# Reviewing a minibinder interface on a HIRAN domain

A tryptophan in a loop near the end of the target chain marks this site, alongside a helix bearing a methionine and glutamates. The target was a HIRAN domain-containing protein from Hyphomicrobiales, possibly just one domain of it, and the binder was a 93-residue minibinder.

Target sequence: MRPGRGWVVPVVGESRYQDVLQMLYRKNGGSGHDIKVSAALVPENDNAADPNAVRVEIESRGVGYLPREMALEYRAALGESSGQCSAKIVGGFELDGGSSAHFGVKLNLAWPPRMK

Starting binder: LPKNPEVEVHAQNGVKVTSLTVDGDDLTLTVSKDGNTATLTATRGDDKLAEFKVDEDSFKPLEDGVEVEVDAMAFLSQSGKLFIYVQAYLRRR

A model of the two together, with the target as the first chain:
């Protein structure tokens, strides 16, 4: 995918994937700072809540979705094509008492979306 | 940008937005944080078009060396509707 001007595109729905994000964060050397990873954008036609959903995957694991209106424009521009972009896992360090802060994911993706 | 676009705000992580009025082209969103409160300001040139506050409880520090970052992104859809995404994250300094 064509890169944007930074990691500004938000991933939504990530609250359901916090355990996955924690594993990915630690596996990739996370220690209280943002980490850079590769993400895949995968059209999810069988999503019962939204057949236009675009799933965001890191290391083949779902971590959230494009925002609904951005997913519509992704599909209008690219159809059923999957894409890859740079991403950051943000937040998510270990707190006193053993819990983790909430993880987020940001994408470096040019808009309108295009392949290289 | 339409002179007075429809605006839809999406806030995450317990962030609440109570009001937003946006008008005009060349919109700039800025975020400033003061203690446990973040203020997002929309401007066009030198004119302040809108200002709103984010949920204070989302920004309480949990421990020393931890701060809250508030990110906002404006997305103008092909239909001319303006979407504003607001997120809050904890960061270690």
């Amino acid at each position: 995918m064509r890169p944007g001007r930074g990691w500004v595109v938000p991933v939504v729905g990530e609250s359901r994937y916090q355990d996955v994000l924690q594993m990915l964060y630690r596996k990739n050397g996370g220690s209280g700072h943002d980490i850079k990873v590769s993400a895949a954008l995968v059209p999810e036609n069988d999503n019962a809540a939204d057949p236009n959903a675009v799933r965001v995957e890191i290391e083949s694991r779902g971590v959230g979705y494009l925002p609904r209106e951005m997913a519509l424009e992704y599909r209008a521009a690219l159809g059923e094509s999957s894409g890859q972009c740079s991403a950051k896992i943000v937040g998510g360090f270990e707190l006193d008492g053993g819990s983790s802060a909430h993880f987020g994911v940001k994408l470096n993706l040019a808009w309108p979306p295009r392949m290289k | 940008l339409p002179k007075n676009p429809e605006v839809e705000v999406h806030a995450q992580n317990g962030v609440k937005v109570t009001s937003l009025t946006v008008d005009g082209d060349d919109l700039t969103l800025t975020v400033s944080k003061d203690g446990n409160t973040a203020t997002l300001t929309a401007t066009r040139g030198d004119d302040k078009l809108a200002e709103f506050k984010v949920d204070e409880d989302s920004f309480k520090p949990l421990e020393d060396g931890v701060e809250v970052e508030v990110d906002a992104m404006a997305f103008l859809s092909q239909s001319g509707k303006l979407f504003i995404y607001v997120q809050a994250y904890l960061r270690r300094r």

Nothing here was measured: the interfaces were predicted, and a computational model judged each change in binding. Every round made substitutions in the baseline, the best binder up to that point, and was compared with it.

## Round 1: N36->V/Q87->N

Binder N36, on strand 4, had no consistent target contact, while Q87 on strand 8 hydrogen-bonded to target K106. The pair was predicted to boost binding greatly and became the baseline.

V36 stayed off the interface, and N87 only grazed target P10 and E14. Elsewhere, binder D47 gained a salt bridge to target R5, and binder K48 and L49 settled against target W111, though some contacts with target K106 and E94 went. Valine suits strands and may have steadied the sheet, but neither substitution was tested alone.

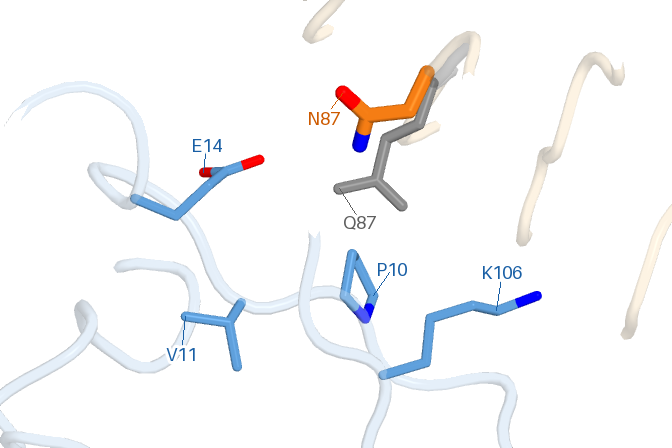
Q87->N with target P10, V11, E14 and K106, showing the old side chain in gray, the new in orange and the target in blue. Throughout, dashed lines are the polar contacts of just the one model drawn; only those that persist from model to model count as bonds in the text.

## Round 2: E63->N/F75->K/L90->W

The binder's loop residue E63 lay against the like-charged target D96. F75, on strand 7, nestled among target E69, M70, E73 and W111, and L90, on strand 8, met target F93, L95 and A101. Computed binding went down sharply.

K75 formed salt bridges with both glutamates and still reached M70 and W111. W90 lost F93, and N63 only brushed D96. The new charge pairs may have been a poor trade for an aromatic ring, although the tryptophan could also have been responsible.

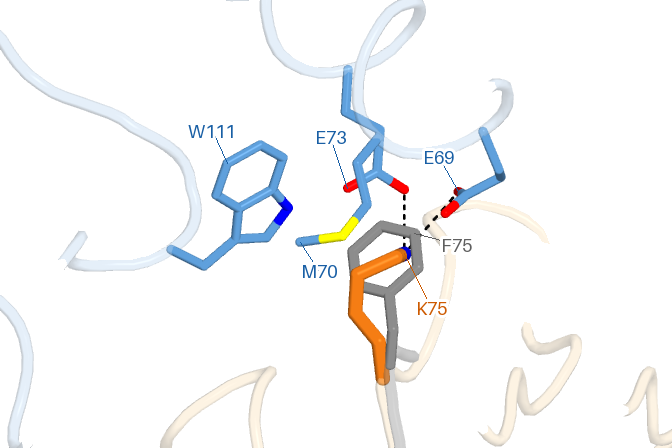
F75->K beside target E69, M70, E73 and W111.

## Round 3: N13->L/F75->S/R91->F

Binder N13, in a loop, hydrogen-bonded to target H102, F75 covered the helix and tryptophan, and R91 on strand 8 formed a salt bridge with target D34. The predicted effect was strongly negative.

The complex could not be modelled reliably, so the new contacts were unknown. Losing a large ring and polar pairings together may have left too little to position the binder.

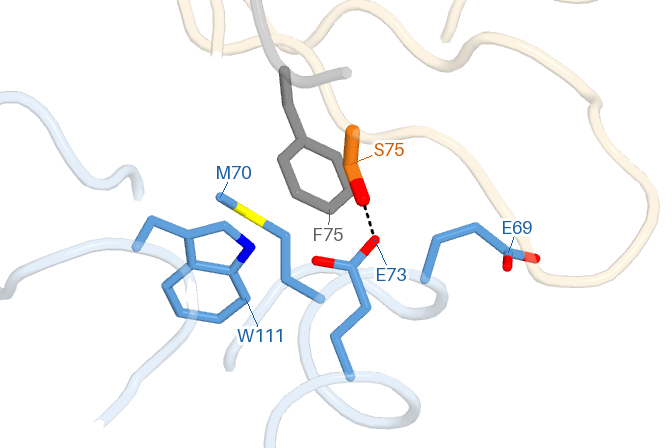
F75->S with target E69, M70, E73 and W111.

## Round 4: E51->M/Y89->E

E51, on the binder's strand 5, touched target V8, and Y89 on strand 8 rested against target V90 and G104. These substitutions were predicted to weaken binding.

M51 kept V8, whereas E89 made only glancing contact with target V90 and K106. Glycine leaves a flat surface that a ring can cover, and a charged glutamate was probably a poor replacement.

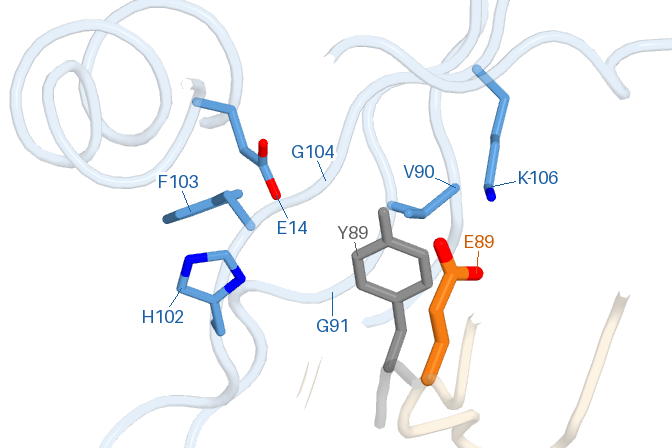
Y89->E near target V90, G104 and K106.

## Round 5: L49->A/N87->L

Binder L49, on strand 5, lay against target M70 and W111, while N87 skimmed target P10 and E14. The modelled interface deteriorated badly.

A49 lost M70 and hardly reached W111. L87 made firmer contact with P10, and binder N13 loosened against target H102. Alanine was plausibly too short for the hydrophobic patch, though the leucine may have shared the blame.

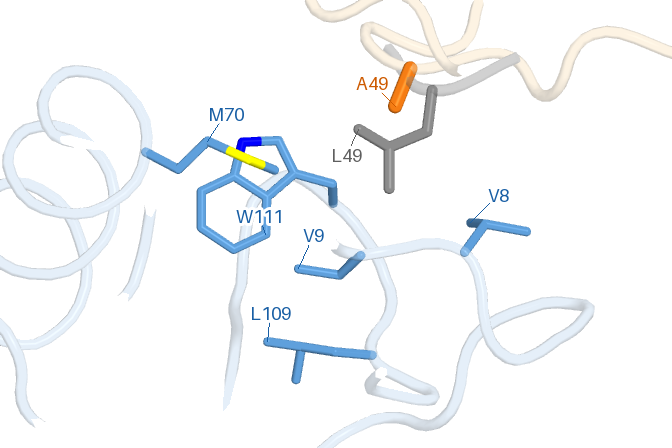
L49->A with target V8, M70 and W111.

## Round 6: L49->I/E51->D/Y89->F

In the baseline, L49 met target M70 and W111, E51 met target V8, and Y89 met target V90 and G104. Computed binding was essentially unchanged, so the baseline stood.

All those contacts survived, with I49 adding target V8 and F89 adding target H102 and F103. Keeping a branched hydrophobe and an aromatic ring apparently sufficed, and the extra contacts brought no net gain.

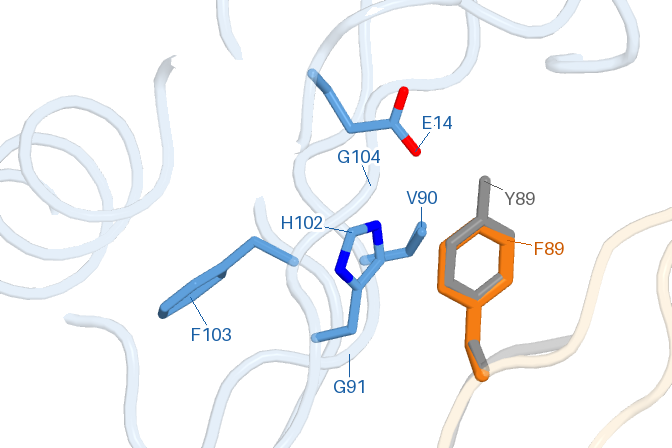
Y89->F beside target V90, H102, F103 and G104.

## Round 7: E51->L/E63->N/R91->I

Binder E51 bordered target V8, E63 sat near target D96, and R91 paired with target D34. The combination was predicted to diminish binding.

L51 still touched V8, N63 left the interface, and I91 only brushed target F93. Binder L90 also slipped off target L95. The lost salt bridge was a likely cost, since isoleucine cannot complement an aspartate.

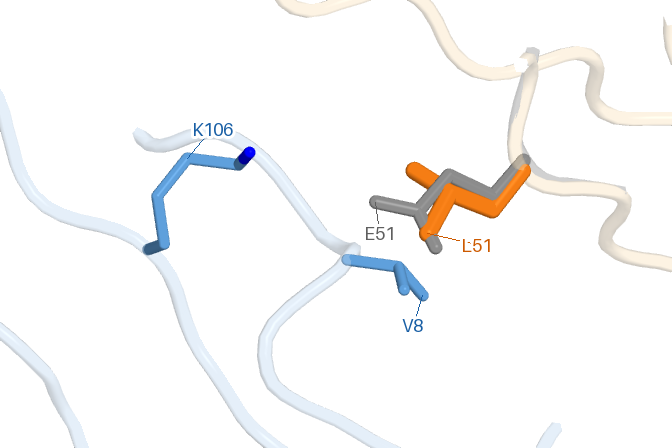
E51->L with target V8 and K106.

## Round 8: L49->E/R91->S

These substitutions replaced the leucine against target M70 and W111 and the arginine paired with target D34. Binding was predicted to weaken severely.

E49 kept just a trace of contact with W111, and S91 grazed target F93 with no bridge to D34. Binder K48 gained a salt bridge to target E73 without rescuing the design. A carboxylate probably suited the nonpolar patch poorly, but that cost could not be separated from the arginine's loss.

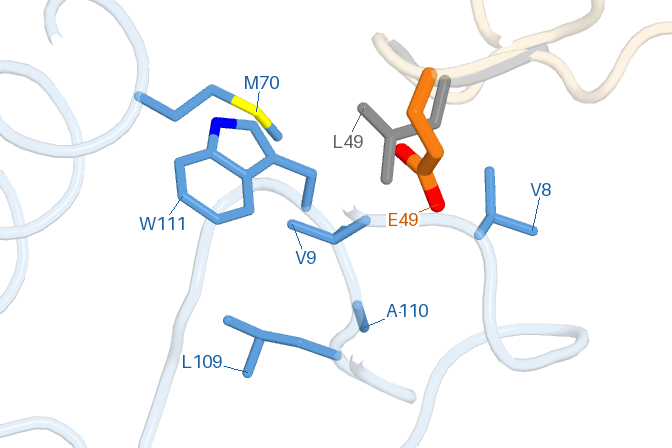
L49->E near target V8, M70 and W111.

## Round 9: K48->E/E51->P

The binder's loop residue K48 leaned on target W111, and E51 on target V8. The predicted effect was about neutral, and the baseline was retained.

Both contacts persisted despite a charge reversal and a proline in a strand. Neither position seemed to depend on its original charge.

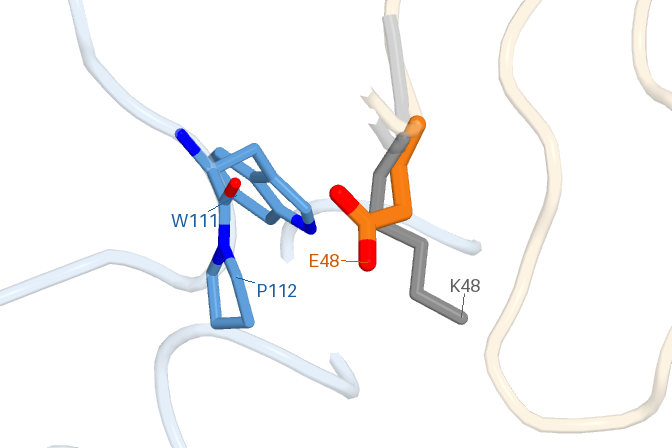
K48->E beside target W111 and P112.

## Round 10: F75->I/L90->Y

Binder F75 spanned target E69, M70, E73 and W111, while L90 adjoined target F93, L95 and A101. Computed binding fell steeply.

I75 held M70 and W111 but neither glutamate, and Y90 lost L95. Binder K48, M73 and Q78 also drew back from target W111, V8 and E73, respectively. Isoleucine may have been too compact to span the patch, although tyrosine's bulk could have contributed.

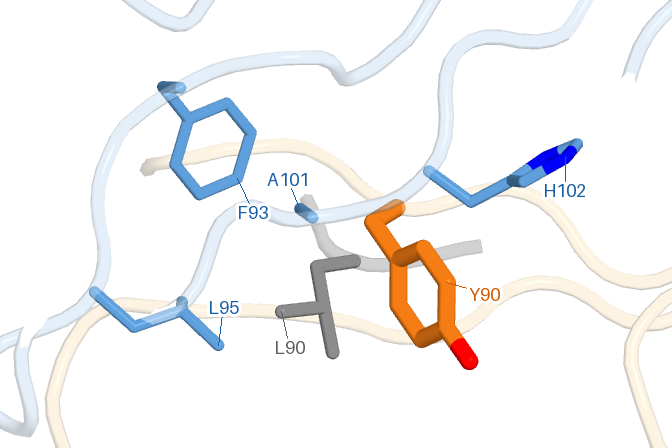
L90->Y with target F93, L95, A101 and H102.

## Round 11: Q12->M/F83->I/Y85->N

Binder Q12, in a loop, lightly touched target V11 through E14. On strand 8, F83 met target E69, and Y85 covered target P10 and P67. The modelled interface deteriorated.

M12 gained a hold on target P10 and V12, but I83 lost contact and N85 kept only P10. The binder's own E69 also approached the like-charged target D34. Aromatic rings stack well against prolines, so the lost ring coverage may have outweighed the methionine's contacts.

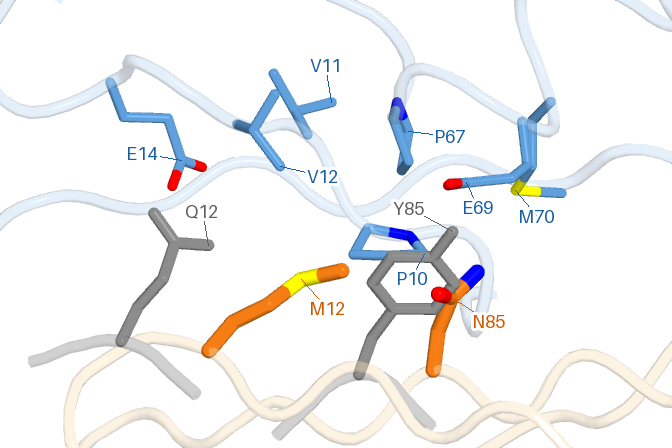
Y85->N and Q12->M near target P10, V12, P67 and E69.

## Round 12: E51->A/F75->I

E51 had touched target V8, and F75 target E69, M70, E73 and W111. This pair was predicted to diminish binding substantially.

A51 kept V8, while I75 again lost the glutamates, and binder K48, M73 and Q78 drew back as in round 10. Because position 51 had tolerated aspartate and proline, the isoleucine was the likelier cause. Hydrophobicity alone seemed insufficient at 75.

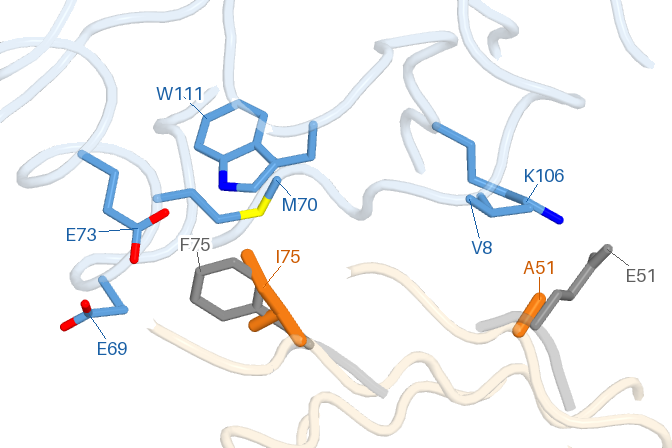
F75->I and E51->A with target V8, E69, M70, E73 and W111.

## Round 13: Q78->Y/Y85->M/L90->I

The binder's loop residue Q78 touched target E73 and hydrogen-bonded to it through the backbone. Y85 covered target P10 and P67, and L90 met target F93, L95 and A101. The predicted effect was negative.

Y78 and M85 preserved their contacts, but I90 retained only F93. Binder Y89 lost target G104, and R91 lost target D34. Branching nearer the backbone at 90 may have displaced this stretch of strand.

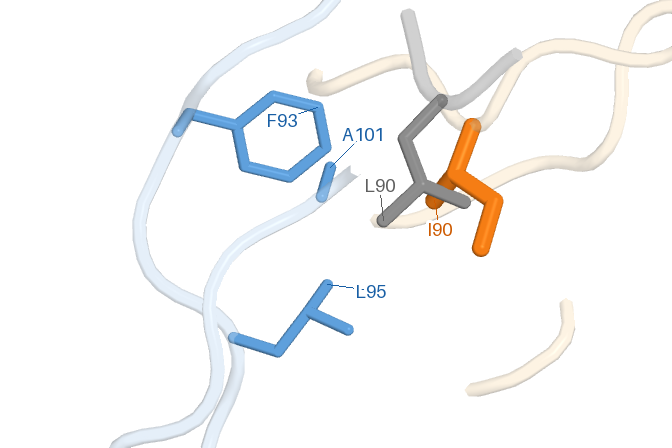
L90->I beside target F93, L95 and A101.

## Round 14: N13->E/E63->A/G65->D

All were loop positions in the binder: N13 hydrogen-bonded to target H102, E63 lay close to target D96, and G65 had no regular target contact. The set was predicted to strengthen binding and became the new baseline.

None of the new side chains engaged the target consistently. Removing the repulsion from D96 may have helped, and the H102 hydrogen bond appeared dispensable. However, E63->N had also removed that charge, in rounds 2 and 7, where other substitutions may have masked any benefit, so the cause remained uncertain.

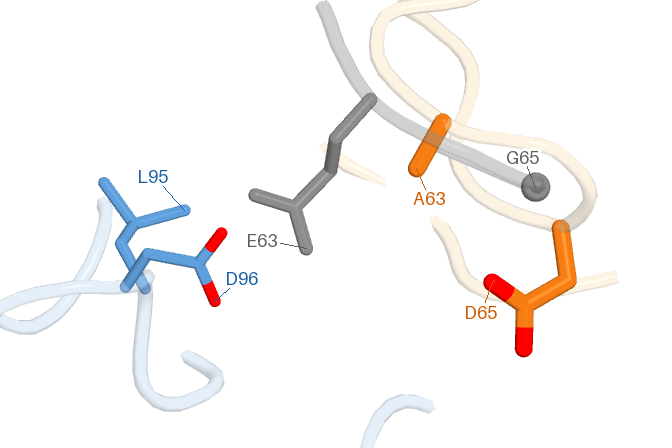
E63->A and G65->D near target L95 and D96.

## Round 15: F75->M/L90->I

In the updated baseline, F75 still met target E69, M70, E73 and W111, and L90 met target F93 and A101. Computed binding went down.

M75 kept all the ring's partners, but I90 lost its own and merely skimmed target H102. Binder R92 lost its backbone hydrogen bond to target G32, and L49 left target M70. As in round 13, isoleucine seemed to unsettle strand 8, leaving methionine's own effect unresolved.

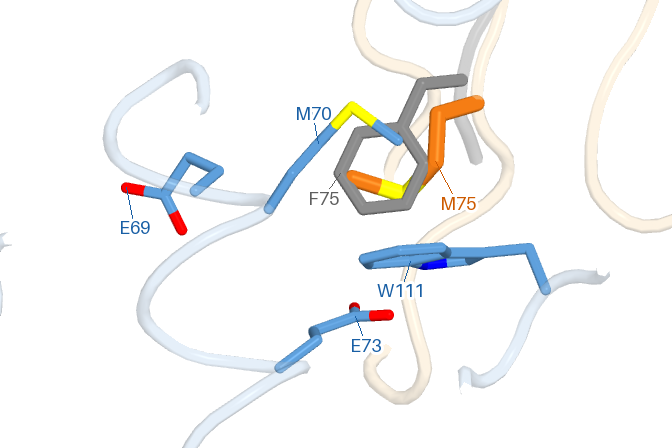
F75->M with target E69, M70, E73 and W111.

## Round 16: M73->F/R92->Q

Binder M73, on strand 7, lay along target V8 and V9. R92, on strand 8, touched target G32 and F93, with a backbone hydrogen bond to G32. The modelled interface deteriorated markedly.

F73 added target P10 and M70, while binder L49 lost M70. Q92 kept its neighbors but not the hydrogen bond. The rigid ring may have crowded L49 aside, or the chain end may have shifted.

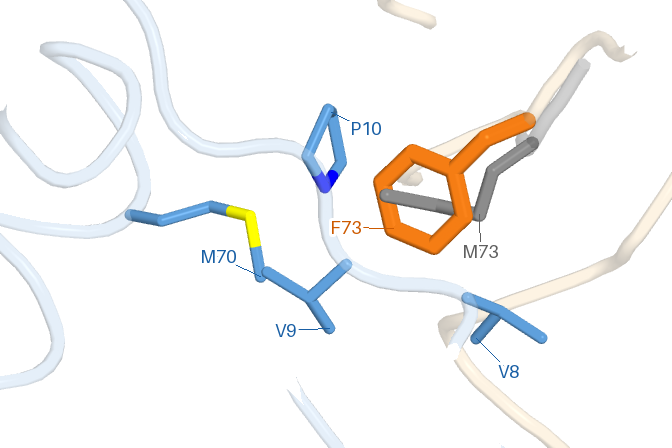
M73->F beside target V8, V9, P10 and M70.

## The resulting design

The best design came from round 14 and carried N13->E/N36->V/E63->A/G65->D/Q87->N. It was predicted to bind far more strongly than the start, with a confidently modelled interface.

Final binder: LPKNPEVEVHAQEGVKVTSLTVDGDDLTLTVSKDGVTATLTATRGDDKLAEFKVDEDSFKPLADDVEVEVDAMAFLSQSGKLFIYVNAYLRRR

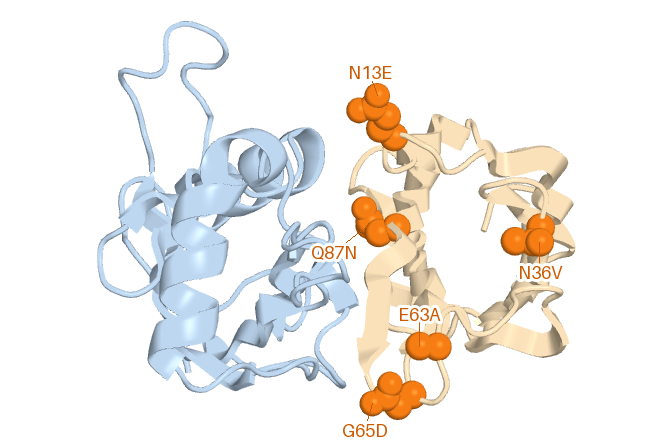
The whole final complex, with the target in pale blue, the binder in pale orange and side chains differing from the start as orange spheres.

## What the predictions favor

The predictions favored broad nonpolar coverage of target M70 and W111, with phenylalanine at binder position 75 and leucine or isoleucine at 49. Every design that replaced F75, or put alanine or glutamate at 49, lost ground, though always alongside other substitutions.

Along strand 8, the preferred binder residues were F83 against target E69, Y85 over target P10 and P67, tyrosine or phenylalanine at 89 over target V90 and G104, and leucine at 90 beside target F93 and A101. Larger rings or isoleucine at 90 appeared only in designs with weaker predicted binding, as did phenylalanine in place of the flexible M73.

Salt bridges supported these patches, joining binder D47, D71 and R91 to target R5, K106 and D34, respectively. Backbone hydrogen bonds tied binder Q78 and R92 to target E73 and G32. Binder positions 48 and 51 looked permissive.

The predictions argued against trading a well-fitted ring or leucine for a charge, against removing R91 and, more tentatively, against an acid at binder position 63 beside target D96. Added contacts alone were a poor guide to computed binding.